Changing a nanobody against phosphoglycerate mutase

The target is 2,3-diphosphoglycerate-dependent phosphoglycerate mutase from Pseudomonadota: MELVLIRHGQTRANAEGRYLGSLDLPLDITGLAQMWELAEELANDLPFDRLLCSPLLRARQSAELLGERLGLVPHIMPAFRERYVGCFEGLTQGEAAARYPDLWALNITRRWHLAPPGGEPLGAMAARLGAALESLSQEQQATRILLVAHGVVGRMCRALLEEGFSNFFERQLGNGDRIALTLTPGIMLHSWPVSD

The starting nanobody, numbered sequentially rather than by an antibody scheme: QVQLQESGGGLVQAGGSLRLSCAASAALFNIDVMGWYRQAPGKERAAAAAAFPKGYRWAADSVKGRFTISRDNAKNTVYLQMNSLKPEDTAVYYCAAYIRGLNGFLYWGQGTQVTVSS

Modelled complex:
């Protein structure tokens, strides 16, 4: 089966270059336009059997717009929520560096087994996404699944299923971008780094 | 240059109605999305309603069923009918327009104050 993953449309925090994990911001008007344009493109593509989304508002709104055009009702999948980045939530990189210089010097957001205080390590996120992908791979009746999620979720799913983790930090996913991934029963996931 | 001109704001009692309008300048030939954003005191500016091509209309959950957006594409004008107004609807309401063909430029109006008294 095919999993097509969409990064939700733009929010104000994306436009301002701010860390955005569990902050539950809505789409801005650019994000609404991005999702409408994508919905028009997808309507001319092969049909989807299911529409899934992250529980966060920006993903739900994106999925609602896509679903309205595609004739699908979004189903919420909590495991596909974005990485919570703890005390960095809502800060720009400059603000995080100024406010938490010791954490910044550690390159804390790029550690697999550490996170900013209160946040989720990348390894923990990889584990929950790996479990969710394995569960989806067992759904033999679905041919094409549309999943609306987030930037780190998309990069993580691509790394787990196809690319591995050697270039994980080098490829970003823009708002409204999509990734097509293959899920097979009994999938073998790439391993993430066991140490920082 | 694109100019957006809002009108129709004001003071209204809770349960009342207002109709906002926003006209884009004649320099716009193809507006892809027009909508209304609002900014309540101490809060971030958030989308209230939007009108898309081909008749699709969207409204945020907080106003769904109470606010109705309509669009006159020939006049590049959008209207917001606001019914059953509540004190929490008090905000500055901004018209916004997105034009894909001009590098995705986003245009904002000056804003119009809506005040809902209890």
């Amino acid at each position: 089966m095919e999993l097509v993953l969409i990064r939700h449309g733009q929010t104000r925090a994306n436009a301002e270059g701010r860390y955005l994990g569990s902050l539950d911001l809505p789409l801005d008007i650019t994000g609404l336009a991005q999702m409408w344009e994508l919905a028009e493109e997808l309507a001319n593509d092969l049909p989807f059997d299911r529409l899934l989304c992250s529980p966060l508002l920006r993903a739900r709104q994106s999925a609602e717009l896509l679903g309205e055009r595609l004739g699908l009702v979004p189903h919420i999948m909590p495991a596909f929520r974005e990485r919570y980045v703890g005390c960095f939530e809502g800060l720009t990189q400059g603000e995080a560096a100024a406010r938490y210089p010791d954490l910044w010097a550690l390159n804390i957001t790029r550690r697999w087994h550490l996170a900013p205080p209160g946040g989720e390590p990348l390894g923990a996120m990889a584990a929950r996404l790996g479990a969710a992908l394995e569960s989806l791979s067992q759904e033999q009746q679905a041919t094409r699944i549309l999943l609306v999620a987030h930037g780190v979720v998309g990069r993580m799913c691509r790394a787990l299923l196809e690319e591995g983790f050697s270039n994980f930090f080098e490829r970003q996913l823009g708002n409204g971008d999509r990734i097509a991934l293959t899920l097979t029963p009994g999938i073998m996931l790439h391993s993430w780094p066991v140490s920082d | 240059q694109v100019q957006l001109q809002e009108s129709g704001g004001g003071l209204v009692q809770a349960g009342g109605s207002l109709r906002l309008s926003c006209a884009a300048s004649a320099a716009l030939f193809n507006i892809d999305v027009m909508g209304w954003y609002r900014q309540a005191p101490g809060k971030e500016r958030a989308a209230a309603a939007a009108a898309f091509p081909k008749g699709y209309r969207w409204a945020a959950d907080s106003v769904k069923g109470r606010f109705t957006i309509s669009r006159d594409n020939a006049k590049n004008t959008v209207y917001l009918q606001m019914n059953s107004l509540k004190p929490e609807d008090t905000a500055v309401y901004y018209c916004a327009a997105y034009i894909r063909g001009l590098n995705g430029f986003l245009y904002w109006g000056q804003g119009t104050q809506v005040t809902v008294s209890s």

All structures and effects on binding here are computed, not measured, and reflect how a prediction model judges the interface.

Candidate 1. The nanobody takes leucine in place of Pro53 and glutamate in place of Lys54 in CDR2, with tryptophan in place of Arg100 and asparagine in place of Leu106 in CDR3. It ranks worse than the starting design, which remains the baseline. In that design, Lys54 and Arg100 form salt bridges with target Glu40 and Glu37, while Pro53 and Leu106 rest against target Trp36 and Ile29. The candidate cannot be placed reliably, but losing two positive charges and adding a negative one near these glutamates is a plausible cost.

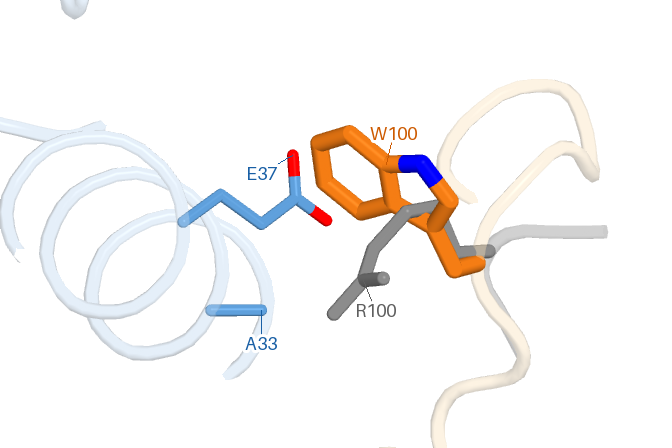
Tryptophan (orange) in place of Arg100 (gray), overlaid on the baseline pose, with target Ala33 and Glu37 (blue). Here and below, any dashes link polar atoms that lie close in one sampled model; the text follows the consensus of the predictions, so the two can differ.

Candidate 2. CDR3 receives glycine in place of Asn103 and valine in place of Leu106. Predicted affinity rises sharply, and this becomes the baseline. Position 103 has no consistent contact before or after, and valine meets target Ile29 as leucine does. Elsewhere, binder Tyr56 gains contact with target Arg69. The shorter valine may fit better, or glycine may relax the loop, but the contacts do little to explain so large a gain.

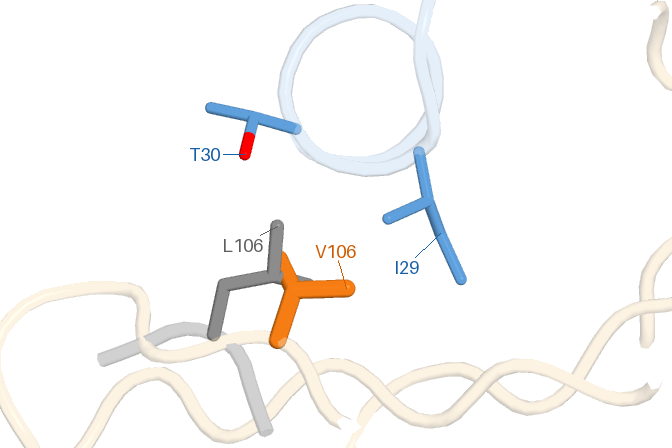
Valine in place of Leu106, with target Ile29 and Thr30.

Candidate 3. The changes are arginine in place of Pro53 in CDR2 and aspartate in place of Tyr98 in CDR3. The pair is predicted to be strongly deleterious. In the baseline, Pro53 touches target Trp36, and Tyr98 covers Ile29, Thr30 and Ala33 on a target helix. No dependable complex emerges, perhaps because a short, charged aspartate is a poor substitute for a ring on this largely nonpolar patch.

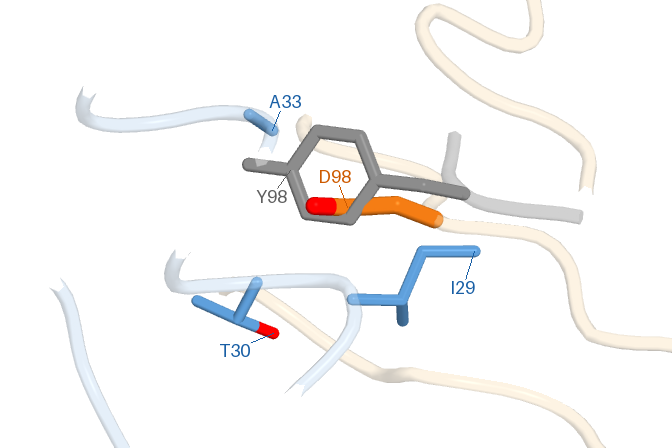
Aspartate in place of Tyr98, with target Ile29, Thr30 and Ala33.

Candidate 4. This combines isoleucine in place of Met34 in CDR1, arginine in place of Pro53 and serine in place of Lys54 in CDR2, and lysine in place of Arg100 in CDR3. It ranks better, and all four changes carry forward. Ser54 hydrogen-bonds to target Trp36, whereas Lys54 has no stable partner in the preceding baseline. Lys100 keeps the salt bridge to target Glu37, Arg53 gives up proline's contact with target Trp36, and position 34 stays out of contact. Binder Tyr56 shifts from target Arg69 to Leu65 and Glu68. In the framework, Lys64 gains a salt bridge to target Glu64, while Tyr37 loses a hydrogen bond to the backbone of target Asp28. The new contacts may outweigh the losses, though no single change can be credited.

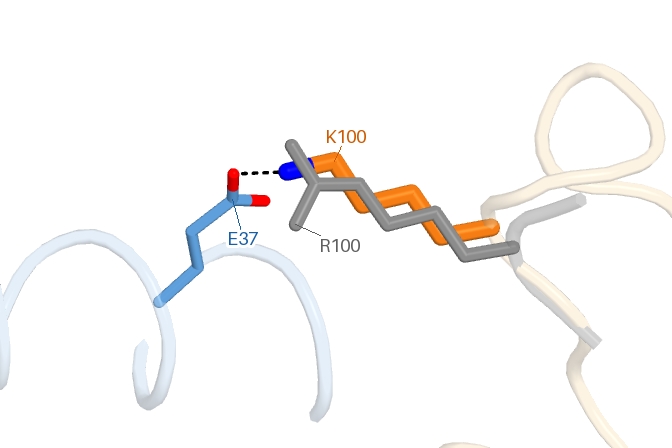
Lysine in place of Arg100, with target Glu37.

Candidate 5. The loops take methionine in place of Val33 in CDR1, phenylalanine in place of Trp58 in CDR2, and phenylalanine in place of Ala97 and glutamate in place of Tyr98 in CDR3. Predicted affinity falls steeply. In the baseline, Val33 and Tyr98 both lie against target Ile29 and Ala33, Ala97 grazes that isoleucine, and Trp58 covers target Leu32 and Leu65. The new arrangement is uncertain, but added bulk and charge around target Ile29 could disrupt the fit.

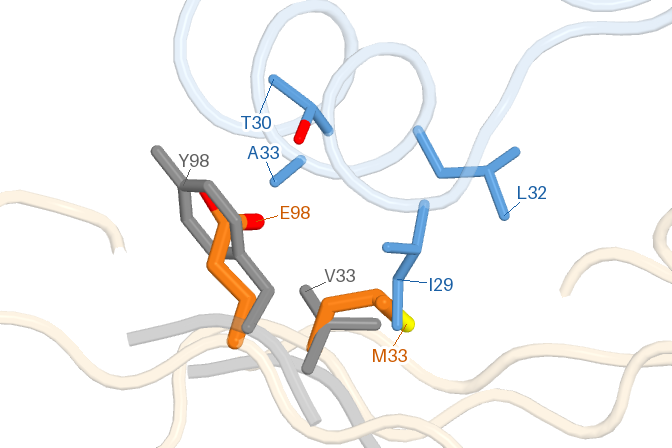
Glutamate in place of Tyr98 and methionine in place of Val33, overlaid on the baseline pose, with target Ile29, Thr30, Leu32 and Ala33.

Candidate 6. With tryptophan in place of Gly35 in CDR1 and leucine in place of Phe52 in CDR2, the nanobody ranks far worse. Gly35 just reaches target Ile29, while Phe52 spans the hydrophobic cluster of target Leu32, Trp36 and Leu65. The model finds no convincing placement for the candidate. Tryptophan may lack room where glycine sits, and leucine may cover the cluster less fully than a ring.

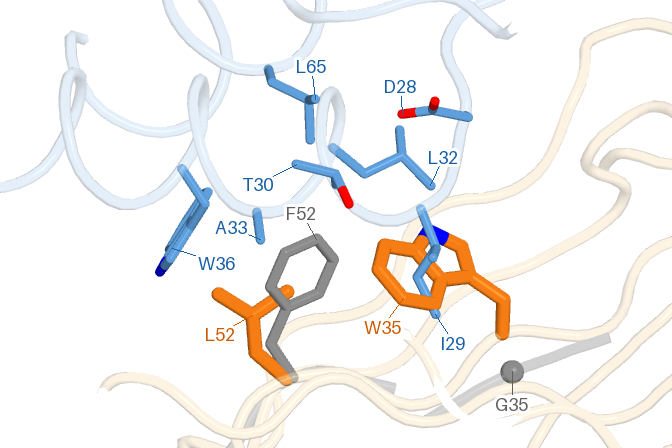
Leucine in place of Phe52 and tryptophan in place of Gly35, overlaid on the baseline pose, with target residues including Ile29, Leu32, Trp36 and Leu65.

Candidate 7. CDR2 has arginine in place of Ser54 and proline in place of Tyr56, and CDR3 has glycine in place of Lys100 and alanine in place of Gly104. The set is predicted to be highly deleterious. Arg54 loses serine's hydrogen bond and only brushes target Trp36 and Glu40. Pro56 still meets target Trp36 and Glu68 but no longer reaches Leu65. Gly100 cannot form the salt bridge to target Glu37, and position 104 loses its faint contact with target Thr30. These losses across two loops probably add up.

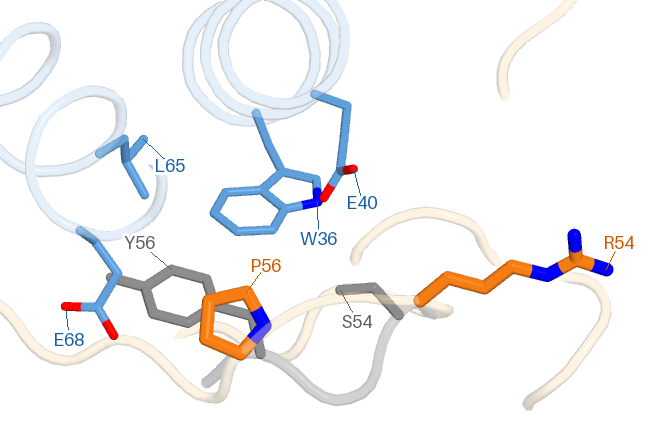
Proline in place of Tyr56 and arginine in place of Ser54, with target Trp36, Glu40, Leu65 and Glu68.

Candidate 8. Across the three loops come alanine in place of Val33, glutamate in place of both Ser54 and Trp58, and asparagine in place of Gly104. The result ranks far worse, and its contacts cannot be assigned with confidence. Alanine offers less surface to target Ile29 and Ala33, serine's bond to target Trp36 is removed, and a charge replaces the ring over target Leu32 and Leu65. Any of these seems a likelier cause than disturbing the marginal contact of Gly104 with target Thr30.

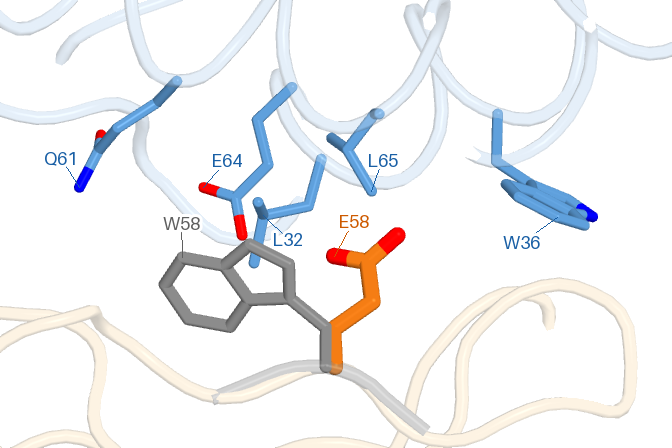
Glutamate in place of Trp58, overlaid on the baseline pose, with target Leu32, Trp36, Gln61, Glu64 and Leu65.

Candidate 9. The changes are phenylalanine in place of Trp58 in CDR2, and valine in place of Ile99 and alanine in place of Phe105 in CDR3. They are predicted to be beneficial and join the baseline. Phe58 keeps the contacts with target Leu32 and Leu65 and adds Gln61. Binder Tyr37 regains its bond to the backbone of target Asp28, and Ser54 now also nestles against target Trp36. The smaller ring may let the surfaces settle together, although positions 99 and 105, which make no steady contact in either form, could help by shaping their loop.

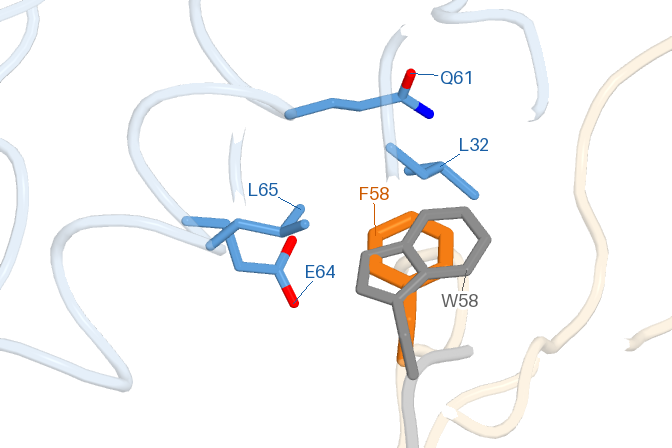
Phenylalanine in place of Trp58, with target Leu32, Gln61, Glu64 and Leu65.

Candidate 10. Four starting residues return in CDR1 and CDR2: methionine in place of Ile34, proline in place of Arg53, lysine in place of Ser54 and tryptophan in place of Phe58. Predicted affinity falls. Position 34 still has no partner, Pro53 touches target Trp36 again, and Trp58 adds packing and a hydrogen bond with target Glu64. Lys54 exchanges serine's interactions with target Trp36 for a salt bridge to target Glu40. The contacts do not explain the decline, a reminder that additional interactions need not improve a design.

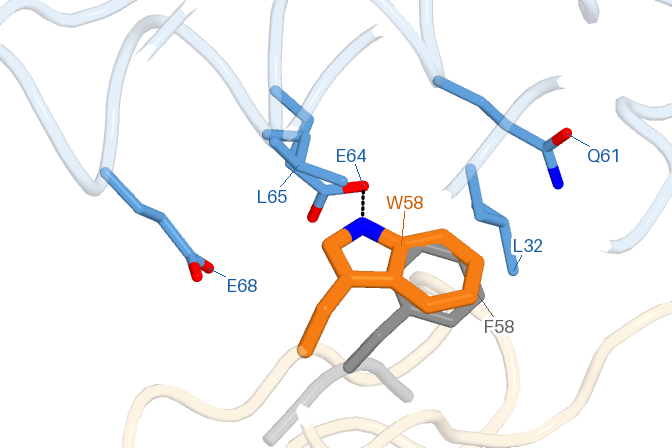
Tryptophan in place of Phe58, with target Leu32, Gln61, Glu64, Leu65 and Glu68.

Candidate 11. CDR1 takes serine in place of both Phe29 and Asn30. This is predicted to be neutral, and the baseline stays. Neither position engages the target steadily before or after, which probably explains why even removing a large ring matters little.

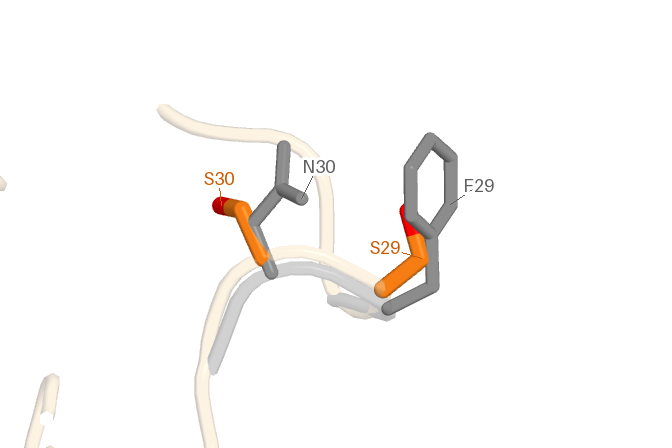
Serine in place of Phe29 and Asn30, with no target residue near enough to draw.

Candidate 12. Methionine in place of Phe58 in CDR2 accompanies methionine in place of Ala96 and phenylalanine in place of Tyr98 in CDR3. The candidate ranks far worse and yields no trustworthy complex. A flexible chain replaces the ring against target Leu32, Gln61 and Leu65, and Met96 may crowd target Ile29, which alanine only skims. Position 98 keeps its ring but loses the hydroxyl, an effect that cannot be separated from the others.

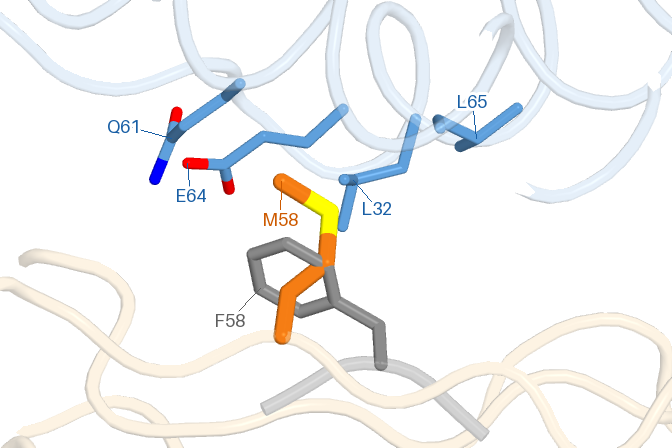
Methionine in place of Phe58, with target Leu32, Gln61, Glu64 and Leu65.

Candidate 13. Each loop has one change: isoleucine in place of Val33, valine in place of Phe58 and histidine in place of Tyr98. Predicted affinity falls markedly. Ile33 adds contact with target Leu32, but Val58 scarcely reaches that leucine and loses target Gln61 and Leu65, while His98 loses target Thr30. Three polar links also disappear, from binder Tyr37, Ser54 and Lys64 to target Asp28, Trp36 and Glu64 respectively. Smaller side chains at 58 and 98 may loosen the fit well beyond their own neighbors.

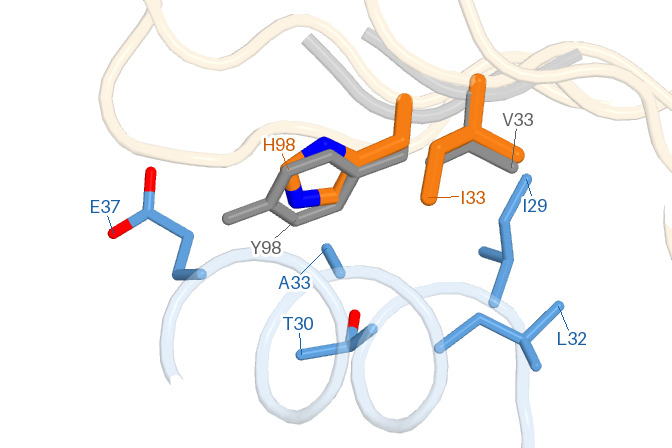
Histidine in place of Tyr98 and isoleucine in place of Val33, with target Ile29, Thr30, Leu32, Ala33 and Glu37.

Candidate 14. The nanobody carries serine in place of Phe29, leucine in place of Phe58 and arginine in place of Lys100. Together they are predicted to be strongly deleterious, leaving the binding geometry unresolved. Ser29 is tolerated in candidate 11, and Arg100 pairs with target Glu37 in earlier baselines, as lysine does now. Suspicion therefore falls on Leu58, which is hydrophobic but lacks a flat face to lay across target Leu32, Gln61 and Leu65.

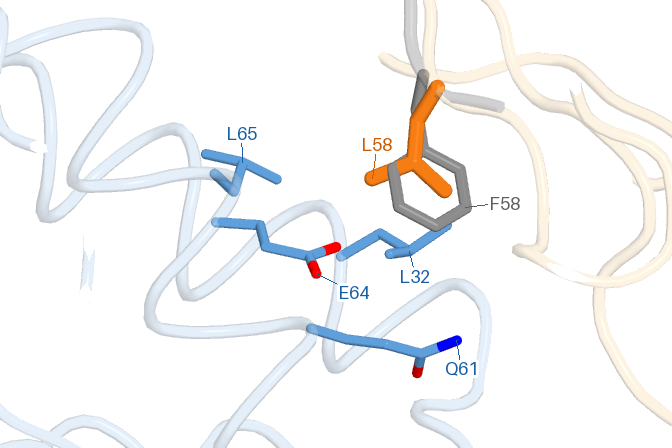
Leucine in place of Phe58, with target Leu32, Gln61, Glu64 and Leu65.

Candidate 15. Valine in place of Phe58 comes with arginine in place of Lys100 and leucine in place of Val106. This ranks far worse, with no reliable placement. Both CDR3 changes restore starting residues that can contact target Glu37 and Ile29. The missing ring at 58 is again a likely cause, but Leu106 undoes part of candidate 2 and may contribute.

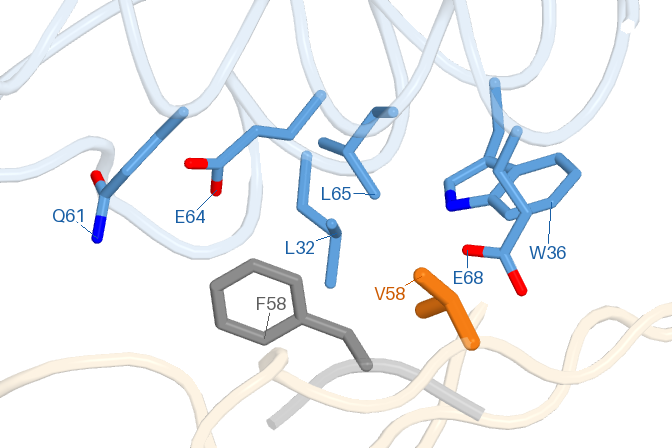
Valine in place of Phe58, with target residues including Leu32, Trp36, Gln61 and Leu65.

Candidate 16. CDR2 takes phenylalanine in place of Ala50 and threonine in place of Phe58, and CDR3 takes phenylalanine in place of Ala96. Predicted affinity falls sharply. In the baseline, Ala50 and Ala96 lightly touch target Leu32 and Ile29 respectively. The new contacts are uncertain, but rings at these small sites could push the surfaces apart, while threonine is probably too short and polar to cover the target leucines beneath Phe58.

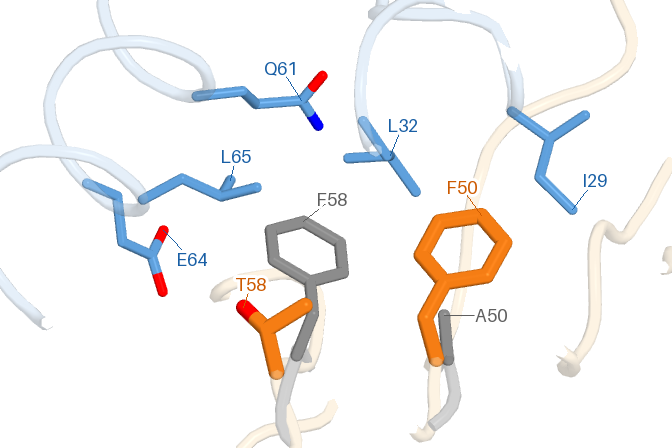
Threonine in place of Phe58 and phenylalanine in place of Ala50, overlaid on the baseline pose, with target Ile29, Leu32, Gln61, Glu64 and Leu65.

The best design overall is candidate 9, which includes the changes from candidates 2 and 4 and ranks far better than the start: QVQLQESGGGLVQAGGSLRLSCAASAALFNIDVIGWYRQAPGKERAAAAAAFRSGYRFAADSVKGRFTISRDNAKNTVYLQMNSLKPEDTAVYYCAAYVKGLGGAVYWGQGTQVTVSS

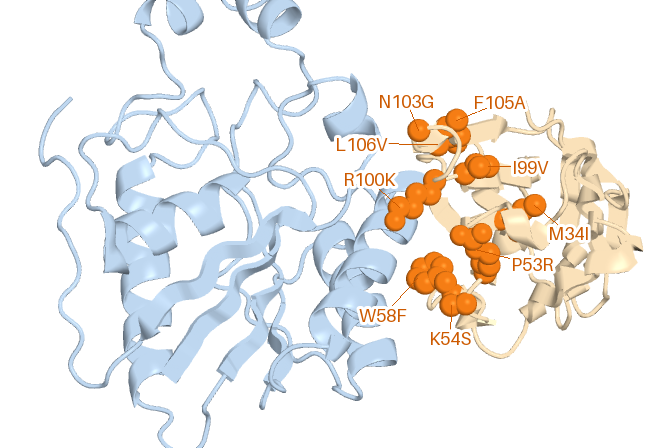
The whole final complex, with the target pale blue, the binder pale orange and side chains that differ from the start as orange spheres.

The predictions favor a binder that covers two adjoining hydrophobic patches on the target's helices. Over target Leu32, Trp36 and Leu65, they favor the aromatic set of Phe52, Tyr56 and Phe58. Tryptophan also serves at 58, but every candidate without a ring there ranks far worse, though always alongside other changes. Around target Ile29 and Ala33, they favor compact Val33 and Val106 with the broad ring of Tyr98, while framework Tyr37 hydrogen-bonds to the backbone of target Leu27, Asp28 and Ile29.

Around these patches, the favored design has a small hydrogen-bonding residue, Ser54, at target Trp36 and a positive side chain, Lys100, at target Glu37. Framework Lys64 and Glu44 add salt bridges to target Glu64 and Arg12, although no candidate tests the framework positions.

The predictions argue against removing the aromatic rings that contact the target, placing acidic residues at binder positions 54, 58 or 98, losing the positive charge at 100, or adding bulk at the small residues 35, 50, 96 and 97. Because every candidate combines changes, each of these preferences is an inference from the pattern of results.